The target is an MBL fold metallo-hydrolase from Gammaproteobacteria.

Target sequence: MEFCSLGSGSRSNALLARSHTSCVLIDCGFGPRELDRRLAQRSMHPRDIDGILVTHEHSDHVGGVAAVARRHGIPVFATVGTAKAARFDGLRVEVLLAEREVRVGDIDVLPVTVPHDAREPCQFVLSHRSRRLGVLTDLGTVTPSVRASYACCDALVLEANHDPDMLANGPYPWPLKQRVGGAYGHLSNSQAAVLLASVERSALQHVVAAHLSEQNNAPALARSALEGVLNGSAAQLHLADQESGCEWLRIA

Starting binder sequence: MRRYRRFSSEELSRIENGPDGPELARELLREKFGGEIPEDIEEIFAILAVEFVRDKRELGFDDEEISELLDDFFDRLYEELERYRRRR

Computed backbone of the complex, before any changes:
């Protein structure tokens, strides 16, 4: 199983995961032309996508989903609350239920409920032939359920949204600072490090720091927070950014 | 079947790049909601609409796609106003 980010940040998010025979797109904040361009950079075409998994209805995750799905006839997988909030009327929508696995091609998909400011948000664990990819972005805190679901991954795409000091000292109004840093907001770099320290790391091959805030973070701060946890481990740390995401990573 | 207000390419270009973009966005909000939005809130919504169109352009959406997204965005702004009114 391989995965890459087509772009990660505050403006637009899209991630690909594939086997030899199947490919899923997780979220899409890009319009169809920009998605085509970014797929081509990865030697992919929209027709290669067997399903679009949607985490929640915020526009940086969902803004392009309807246009892409309609243009290419791609089924959309979403919770009922997300599908209603995103107004997916007239699309082929497959309903996701939290904690109930579904299959897209030969990839198994487990939706995991997360605390985030959306109607019915989830994140995903993808499985193919005993290999697990955890995708865990856009959550305010790590619940026991999240910790259990992401404990044993071979690769992890993990939110490291903000440095707590940059958020606290930054230009946001106080209510927005509370929303970003609160239980239904986003993980700080230090919260991401705490989660990473609590998971089984012996099988972990890749960690991708994702959803970095341009305003409230820096690549060096996110790397510094996570790098120490991975010292002595075989896992490689990567950063995904808004302009180029990250390149294909193979789960062996 | 739901019918969205379809904004022309000229309307979108004026919103995005024209010197009267916020004023046109205010007119379109009035057209849709019949003047039920308070003037000070309507001005804020108009500025948000201009920024919304610019952002979607940069993200690779075409005029037809932006038209649908903008009409939906207007609905969401109005829903937030109604939520605010119910709290007071």
């Amino acid at each position: 199983m391989e995965f890459c980010s087509l772009g990660s940040g505050s403006r637009s998010n899209a991630l690909l995961a594939r086997s030899h025979t199947s490919c899923v797109l997780i979220d899409c904040g890009f319009g169809p032309r920009e998605l085509d361009r970014r797929l081509a950079q990865r030697s992919m075409h929209p027709r290669d996508i067997d399903g679009i998994l949607v985490t929640h209805e915020h526009s940086d995750h969902v803004g392009g989903v309807a246009a892409v799905a309609r243009r290419h006839g791609i089924p959309v997988f979403a919770t009922v609350g997300t599908a209603k909030a995103a107004r997916f009327d007239g699309l082929r929508v497959e309903v996701l239920l939290a904690e109930r696995e579904v299959r897209v091609g030969d990839i198994d998909v487990l939706p995991v409920t997360v605390p985030h400011d959306a109607r019915e948000p989830c994140q995903f664990v993808l499985s193919h032939r005993s290999r697990r990819l955890g995708v865990l972005t856009d959550l305010g805190t790590v619940t026991p359920s999240v910790r259990a679901s992401y404990a044993c991954c071979d690769a992890l795409v993990l939110e490291a949204n903000h440095d707590p000091d940059m958020l606290a000292n930054g230009p946001y109004p106080w209510p927005l600072k509370q929303r970003v840093g609160g239980a239904y907001g986003h993980l700080s770099n230090s919260q991401a490090a705490v989660l990473l320290a609590s998971v089984e790391r012996s099988a972990l091959q890749h960690v991708v720091a994702a959803h970095l805030s341009e305003q409230n973070n820096a690549p060096a701060l996110a790397r510094s927070a996570l790098e120490g946890v991975l010292n002595g481990s075989a896992a490689q740390l990567h950063l995904a950014d808004q302009e180029s995401g990250c390149e294909w990573l193979r789960i062996a | 079947m739901r019918r969205y207000r379809r904004f022309s390419s000229e309307e979108l270009s004026r919103i995005e790049n024209g010197p009267d973009g916020p004023e046109l966005a205010r007119e379109l909000l009035r057209e849709k909601f019949g003047g039920e939005i308070p003037e000070d809130i309507e001005e804020i919504f108009a500025i948000l609409a201009v920024e919304f169109v610019r952002d979607k352009r940069e993200l690779g959406f075409d005029d037809e796609e932006i038209s649908e997204l903008l009409d939906d965005f207007f609905d969401r702004l109005y829903e937030e106003l109604e939520r605010y009114r119910r709290r007071r």

Nothing here was measured: the structures and the effects on binding are all computational predictions.

The first variant changes the binder from E to Y at position 58 and L to D at position 69. E58 forms a salt bridge with target R11, while L69 grazes target G63. The variant scores below the start, which remains the working design. No reliable pose emerges, but losing the bridge or putting a charge in place of a hydrophobic residue could each be costly.

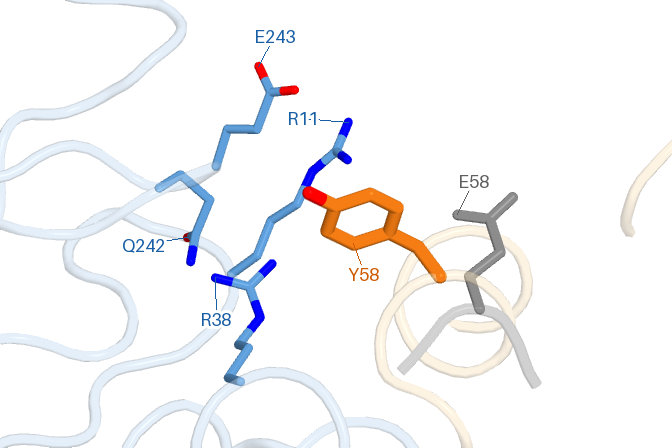
E to Y at position 58, with the old side chain gray, the new one orange, and target R11, R38, Q242 and E243 blue. The close-ups each come from a single predicted structure, whose polar contacts are dashed; some don't hold up in repeat predictions, and the text doesn't count them.

Next come I to M at position 41, in helix 3, and D to N at position 72, in helix 4. I41 has no consistent target contact, and D72 forms a salt bridge with target R87. This variant is predicted to bind far better and becomes the working design. The pose shifts: M41 rests on target P175, binder I44 reaches P173, and N72 hydrogen-bonds to target R87 and the A85 backbone. Unlike aspartate, asparagine can donate a side-chain hydrogen bond to a backbone carbonyl, which may help, though either replacement could contribute.

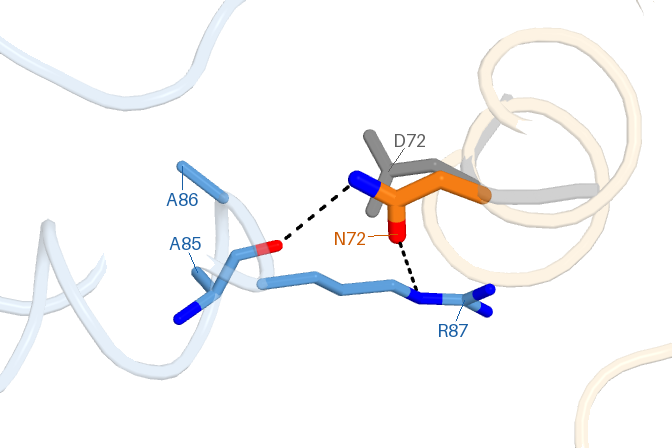
D to N at position 72 near target A85, A86 and R87, with the old binder laid onto the new pose.

Another variant combines M to D at position 41 with N to D at position 72, altering the residues that meet target P175, A85 and R87. It is a far poorer predicted binder and has no dependable pose. Aspartate plausibly suits neither the nonpolar proline ring nor a backbone carbonyl.

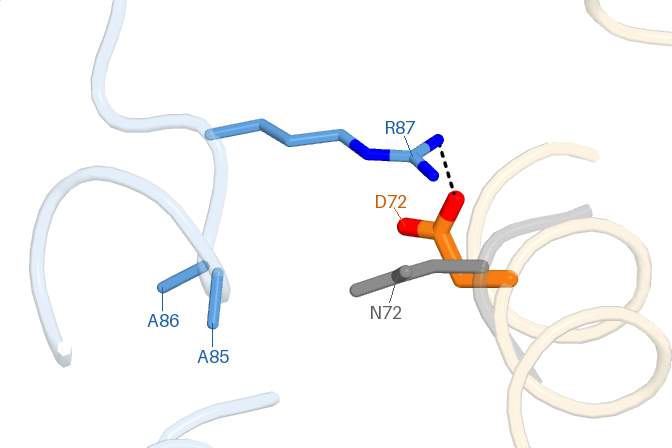
N to D at position 72, beside target A85, A86 and R87.

E to D at position 68 is then paired with N to D at position 72. E68 only brushes target R87, whereas N72 bonds to both A85 and R87. The pair scores far below the working design. D68 makes no lasting contact and D72 scarcely reaches its neighbors, which points to the lost hydrogen bonds as a likely cause.

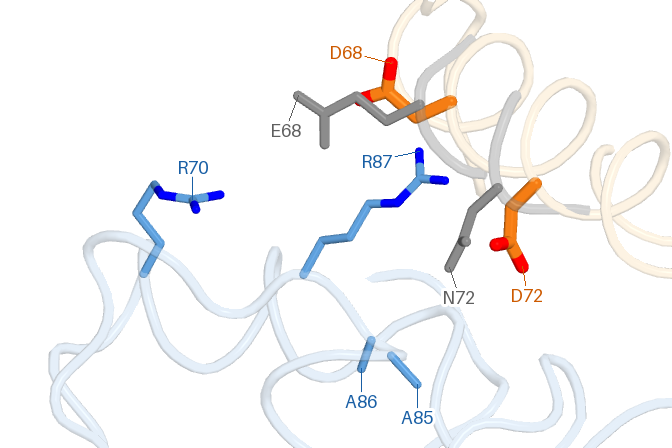
N to D at position 72 and E to D at position 68, with target R70 and A85 through R87.

The next replacements all lie in helix 4: N to D at position 72, E to Q at position 80 and R to F at position 83. On the target, N72 holds A85 and R87, E80 lies against R179 near the like-charged D117, and R83 pairs with D117. In silico, the variant underperforms by a wide margin. Q80 stays against R179, but D72 and F83 only skim the surface. The lost polar contacts probably outweigh any relief of repulsion.

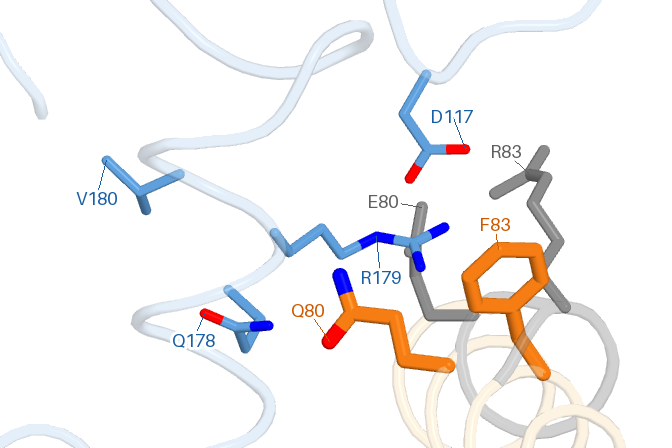
E to Q at position 80 and R to F at position 83, near target D117 and R179.

N to D at position 72 now accompanies E to S at position 80, again changing the residues that meet target A85, R87 and R179. Predicted binding is far worse. Both new side chains make only marginal contact, and the salt bridges from binder D71 to target R87 and binder E79 to target R119 disappear. The disturbance seems to spread along helix 4.

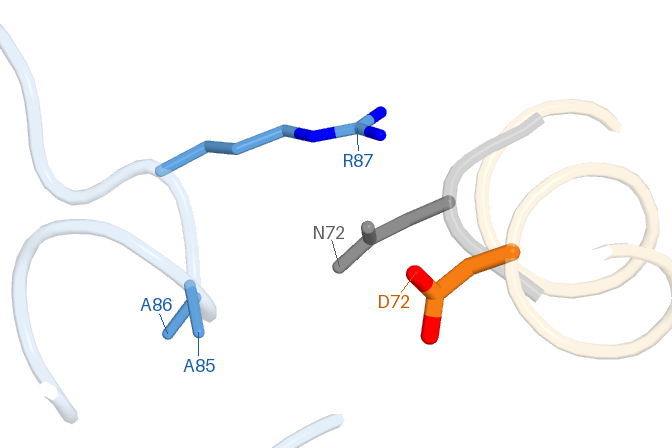
Target A85, A86 and R87 around N to D at position 72.

A further variant makes R to G at position 76, E to S at position 80 and R to E at position 83. R76 hydrogen-bonds to the target's A85 backbone, E80 leans on R179, and R83 bridges to D117. It scores below the working design. S80 gains a hydrogen bond to R179, but both G76 and the unchanged N72 lack the A85 bond, and E83 faces D117 with the same charge. Repulsion and glycine's tendency to loosen helices may both matter.

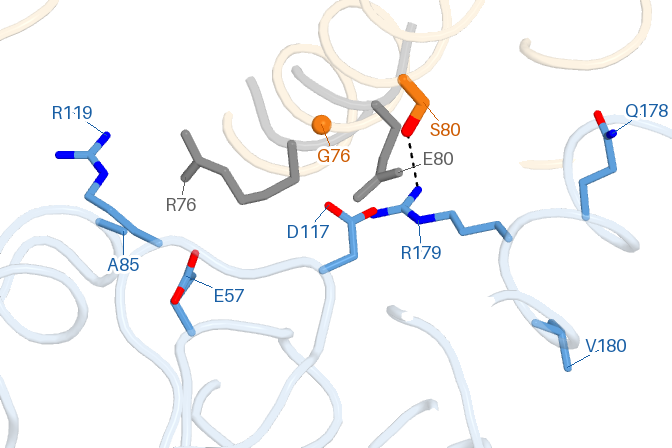
R to G at position 76 and E to S at position 80, with target A85, D117, R119 and R179.

Next are E to D at position 65, E to M at position 80 and Y to F at position 84. E65 lightly touches target P32, A67 and R71, while E80 rests on R179 and Y84 on W174. The combination is predicted to bind far worse. It cannot be placed reliably on the target, so contacts offer no explanation.

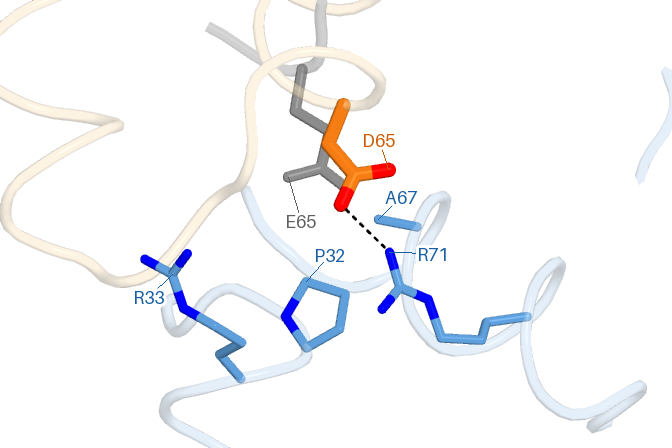
E to D at position 65, near target P32, R33, A67 and R71.

Y to F at position 4, in a binder loop, is tried with N to D at position 72. Both original residues lie against target R87. This variant falls far below the working design in silico. F4 and D72 retain only glancing contact with R87, and binder F52 leaves target S59. The missing tyrosine hydroxyl may matter, but the result resembles the other returns to D72.

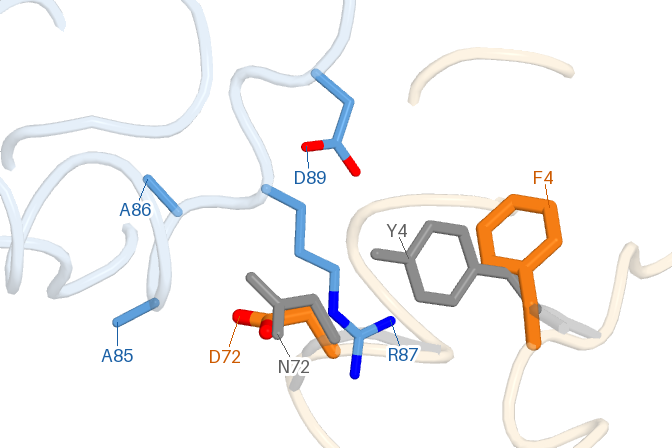
N to D at position 72 and Y to F at position 4, with target A85, A86, R87 and D89.

The following variant has F to Q at position 52 and N to V at position 72. F52 sits against target S59, and N72 bonds to A85 and R87. The result is a poorer predicted binder. Q52 hardly reaches S59, while V72 still lies against R87 but has no side-chain group for hydrogen bonding. Packing alone may be an incomplete substitute for the amide.

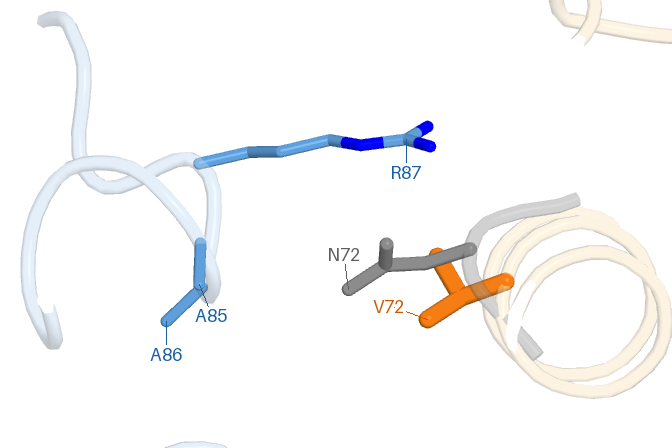
N to V at position 72, beside target A85, A86 and R87.

I to T at position 44 comes with R to P at position 87. I44 contacts target P173, while the binder's own R87, at the end of helix 4, has no regular partner. The variant underperforms in silico. T44 still meets P173 and P87 stays unengaged, but binder N72 loses its hydrogen bond to target R87. Local contacts explain little; a smaller nonpolar surface or a proline-frayed helix might be responsible.

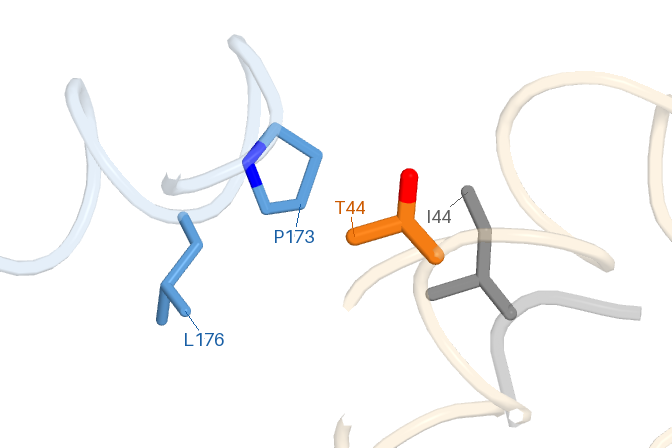
I to T at position 44, near target P173 and L176.

Then come R to E at position 14 and L to F at position 59. R14, in helix 1, makes no persistent contact. L59, in helix 3, lies against target S12 and F30 and shares a backbone hydrogen bond with G31. This variant scores above the working design and takes its place. F59 keeps those contacts and adds target R11 and Q242, suggesting that the larger ring fills this site more fully, although the unengaged E14 is not tested separately. Elsewhere, binder D55 bridges to target R11, binder R87 bridges to D117, and binder E80 hydrogen-bonds to H58.

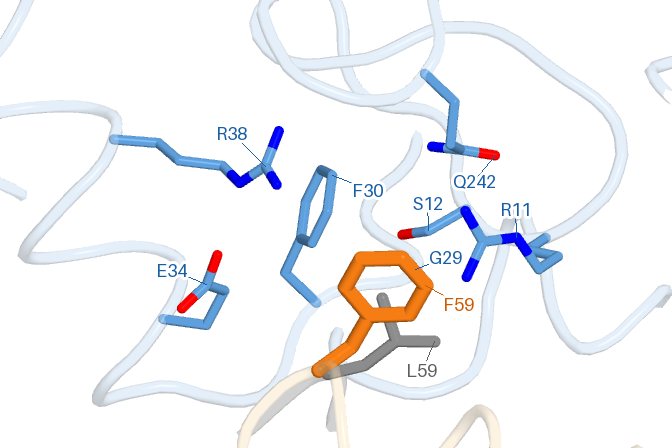
L to F at position 59, among target R11, S12, F30 and Q242.

The next variant carries P to Q at position 19, F to L at position 33 and L to Q at position 81. These sit in a loop, helix 2 and helix 4, respectively, and none of the old residues consistently touches the target. It is a better predicted binder, and all three replacements enter the working design. Q81 hydrogen-bonds to target R179, and binder Y84 settles against the same arginine. The amide offers an acceptor that leucine lacks, a plausible benefit, though Q19 and L33 could act indirectly through the binder's fold.

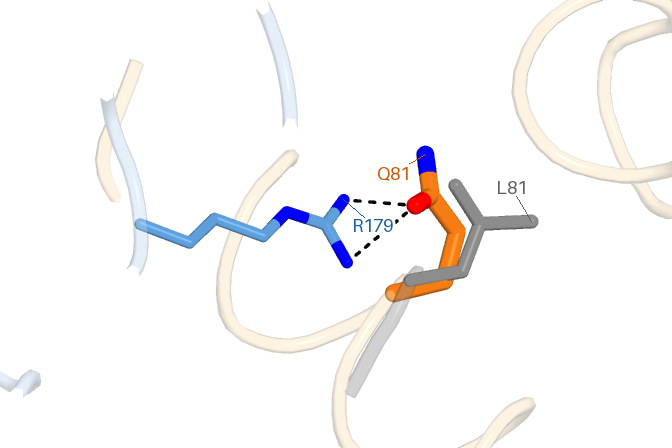
L to Q at position 81, beside target R179.

F to L at position 59 and Q to L at position 81 follow. F59 occupies the site around target F30 and Q242, and Q81 bonds to R179. The variant is predicted to bind far worse. L59 no longer reaches Q242, L81 has no stable partner, and binder M41 and I44 slip off target P175. This supports the value of F59 and Q81 as a pair without separating their effects.

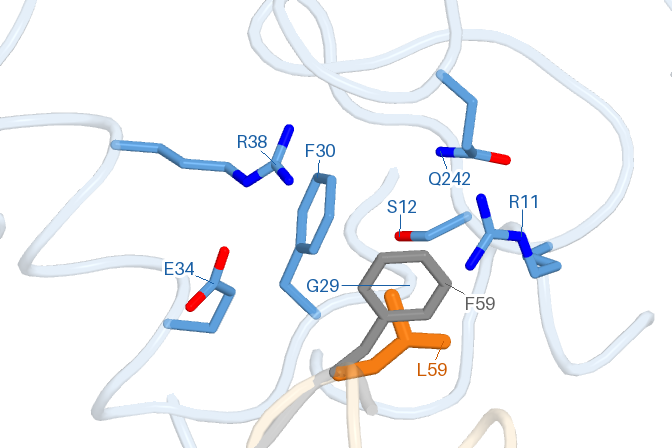
F to L at position 59, among target R11, S12, F30 and Q242.

Another pairing is F to S at position 45 with R to F at position 83. F45 brushes target R179, while R83 bridges to D117 and rests on A118. It scores below the working design. S45 is unengaged, and F83 lies against target D117 and Y184. An aromatic ring probably cannot make up for the charge pair, though losing F45 may also weaken the binder's own packing.

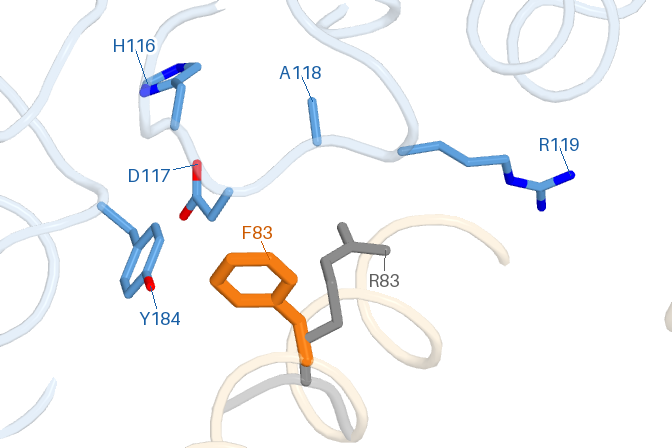
R to F at position 83, with target D117, A118 and Y184.

M to I at position 41, N to D at position 72 and Q to Y at position 81 are made together. M41 contacts target P175, N72 holds A85 and R87, and Q81 bonds to R179. The variant greatly underperforms in silico. None of the new residues keeps a consistent contact, and binder R76 loses its bond to A85, so several parts of the interface appear to loosen at once.

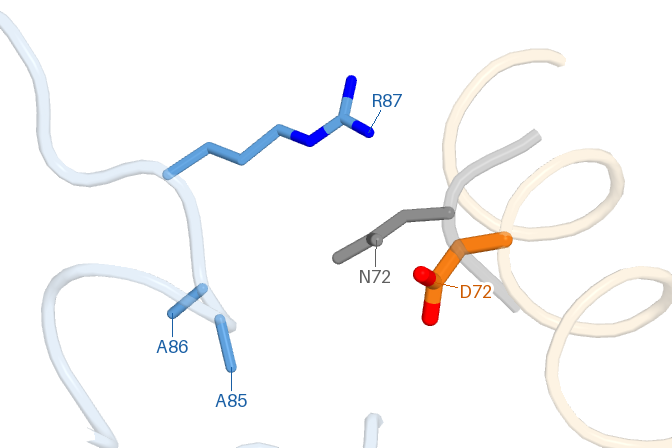
N to D at position 72, shown with target A85, A86 and R87.

The best design overall carries R to E at position 14, P to Q at position 19, F to L at position 33, I to M at position 41, L to F at position 59, D to N at position 72 and L to Q at position 81. It is predicted to bind far better than the start, with a confidently modelled interface.

Final binder sequence: MRRYRRFSSEELSEIENGQDGPELARELLREKLGGEIPEDMEEIFAILAVEFVRDKREFGFDDEEISELLDNFFDRLYEEQERYRRRR

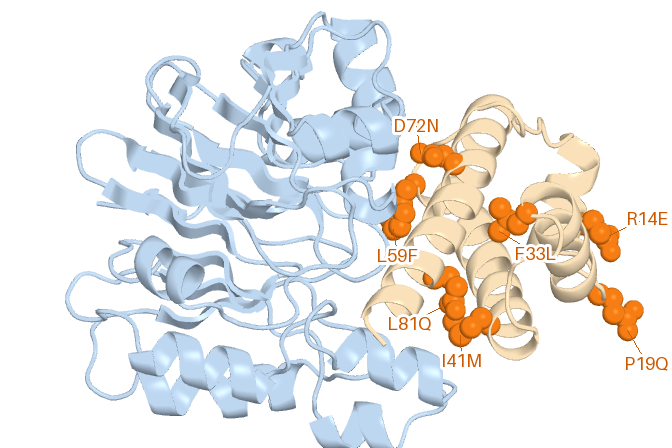
The whole final complex, with the target pale blue, the binder pale orange and side chains that differ from the start as orange spheres.

Against this target, the predictions favor nonpolar packing from helix 3 and the loop after it. Binder M41 and I44 cover target P175 and P173, F52 meets S59, and aromatic rings at positions 59 and 61 settle around target F30. Beside them, acidic residues at binder positions 55 and 58 pair with target R11.

Along helix 4, they favor well-matched polar groups: asparagine at position 72 for target R87 and the A85 backbone, arginine at 76 for that same backbone, and glutamine at 81 for target R179. Acids at binder positions 71, 75 and 79 meet target R87 and R119, while arginines at binder positions 83 and 87 meet target D117.

The predictions argue most consistently against aspartate at position 72: every variant that restores it scores far lower, despite the nearby target arginine. They also disfavor variants that give up R83, put glycine at 76, or place polar residues at 41, 44 or 52. Because the replacements always come in groups, each single-position preference remains an inference.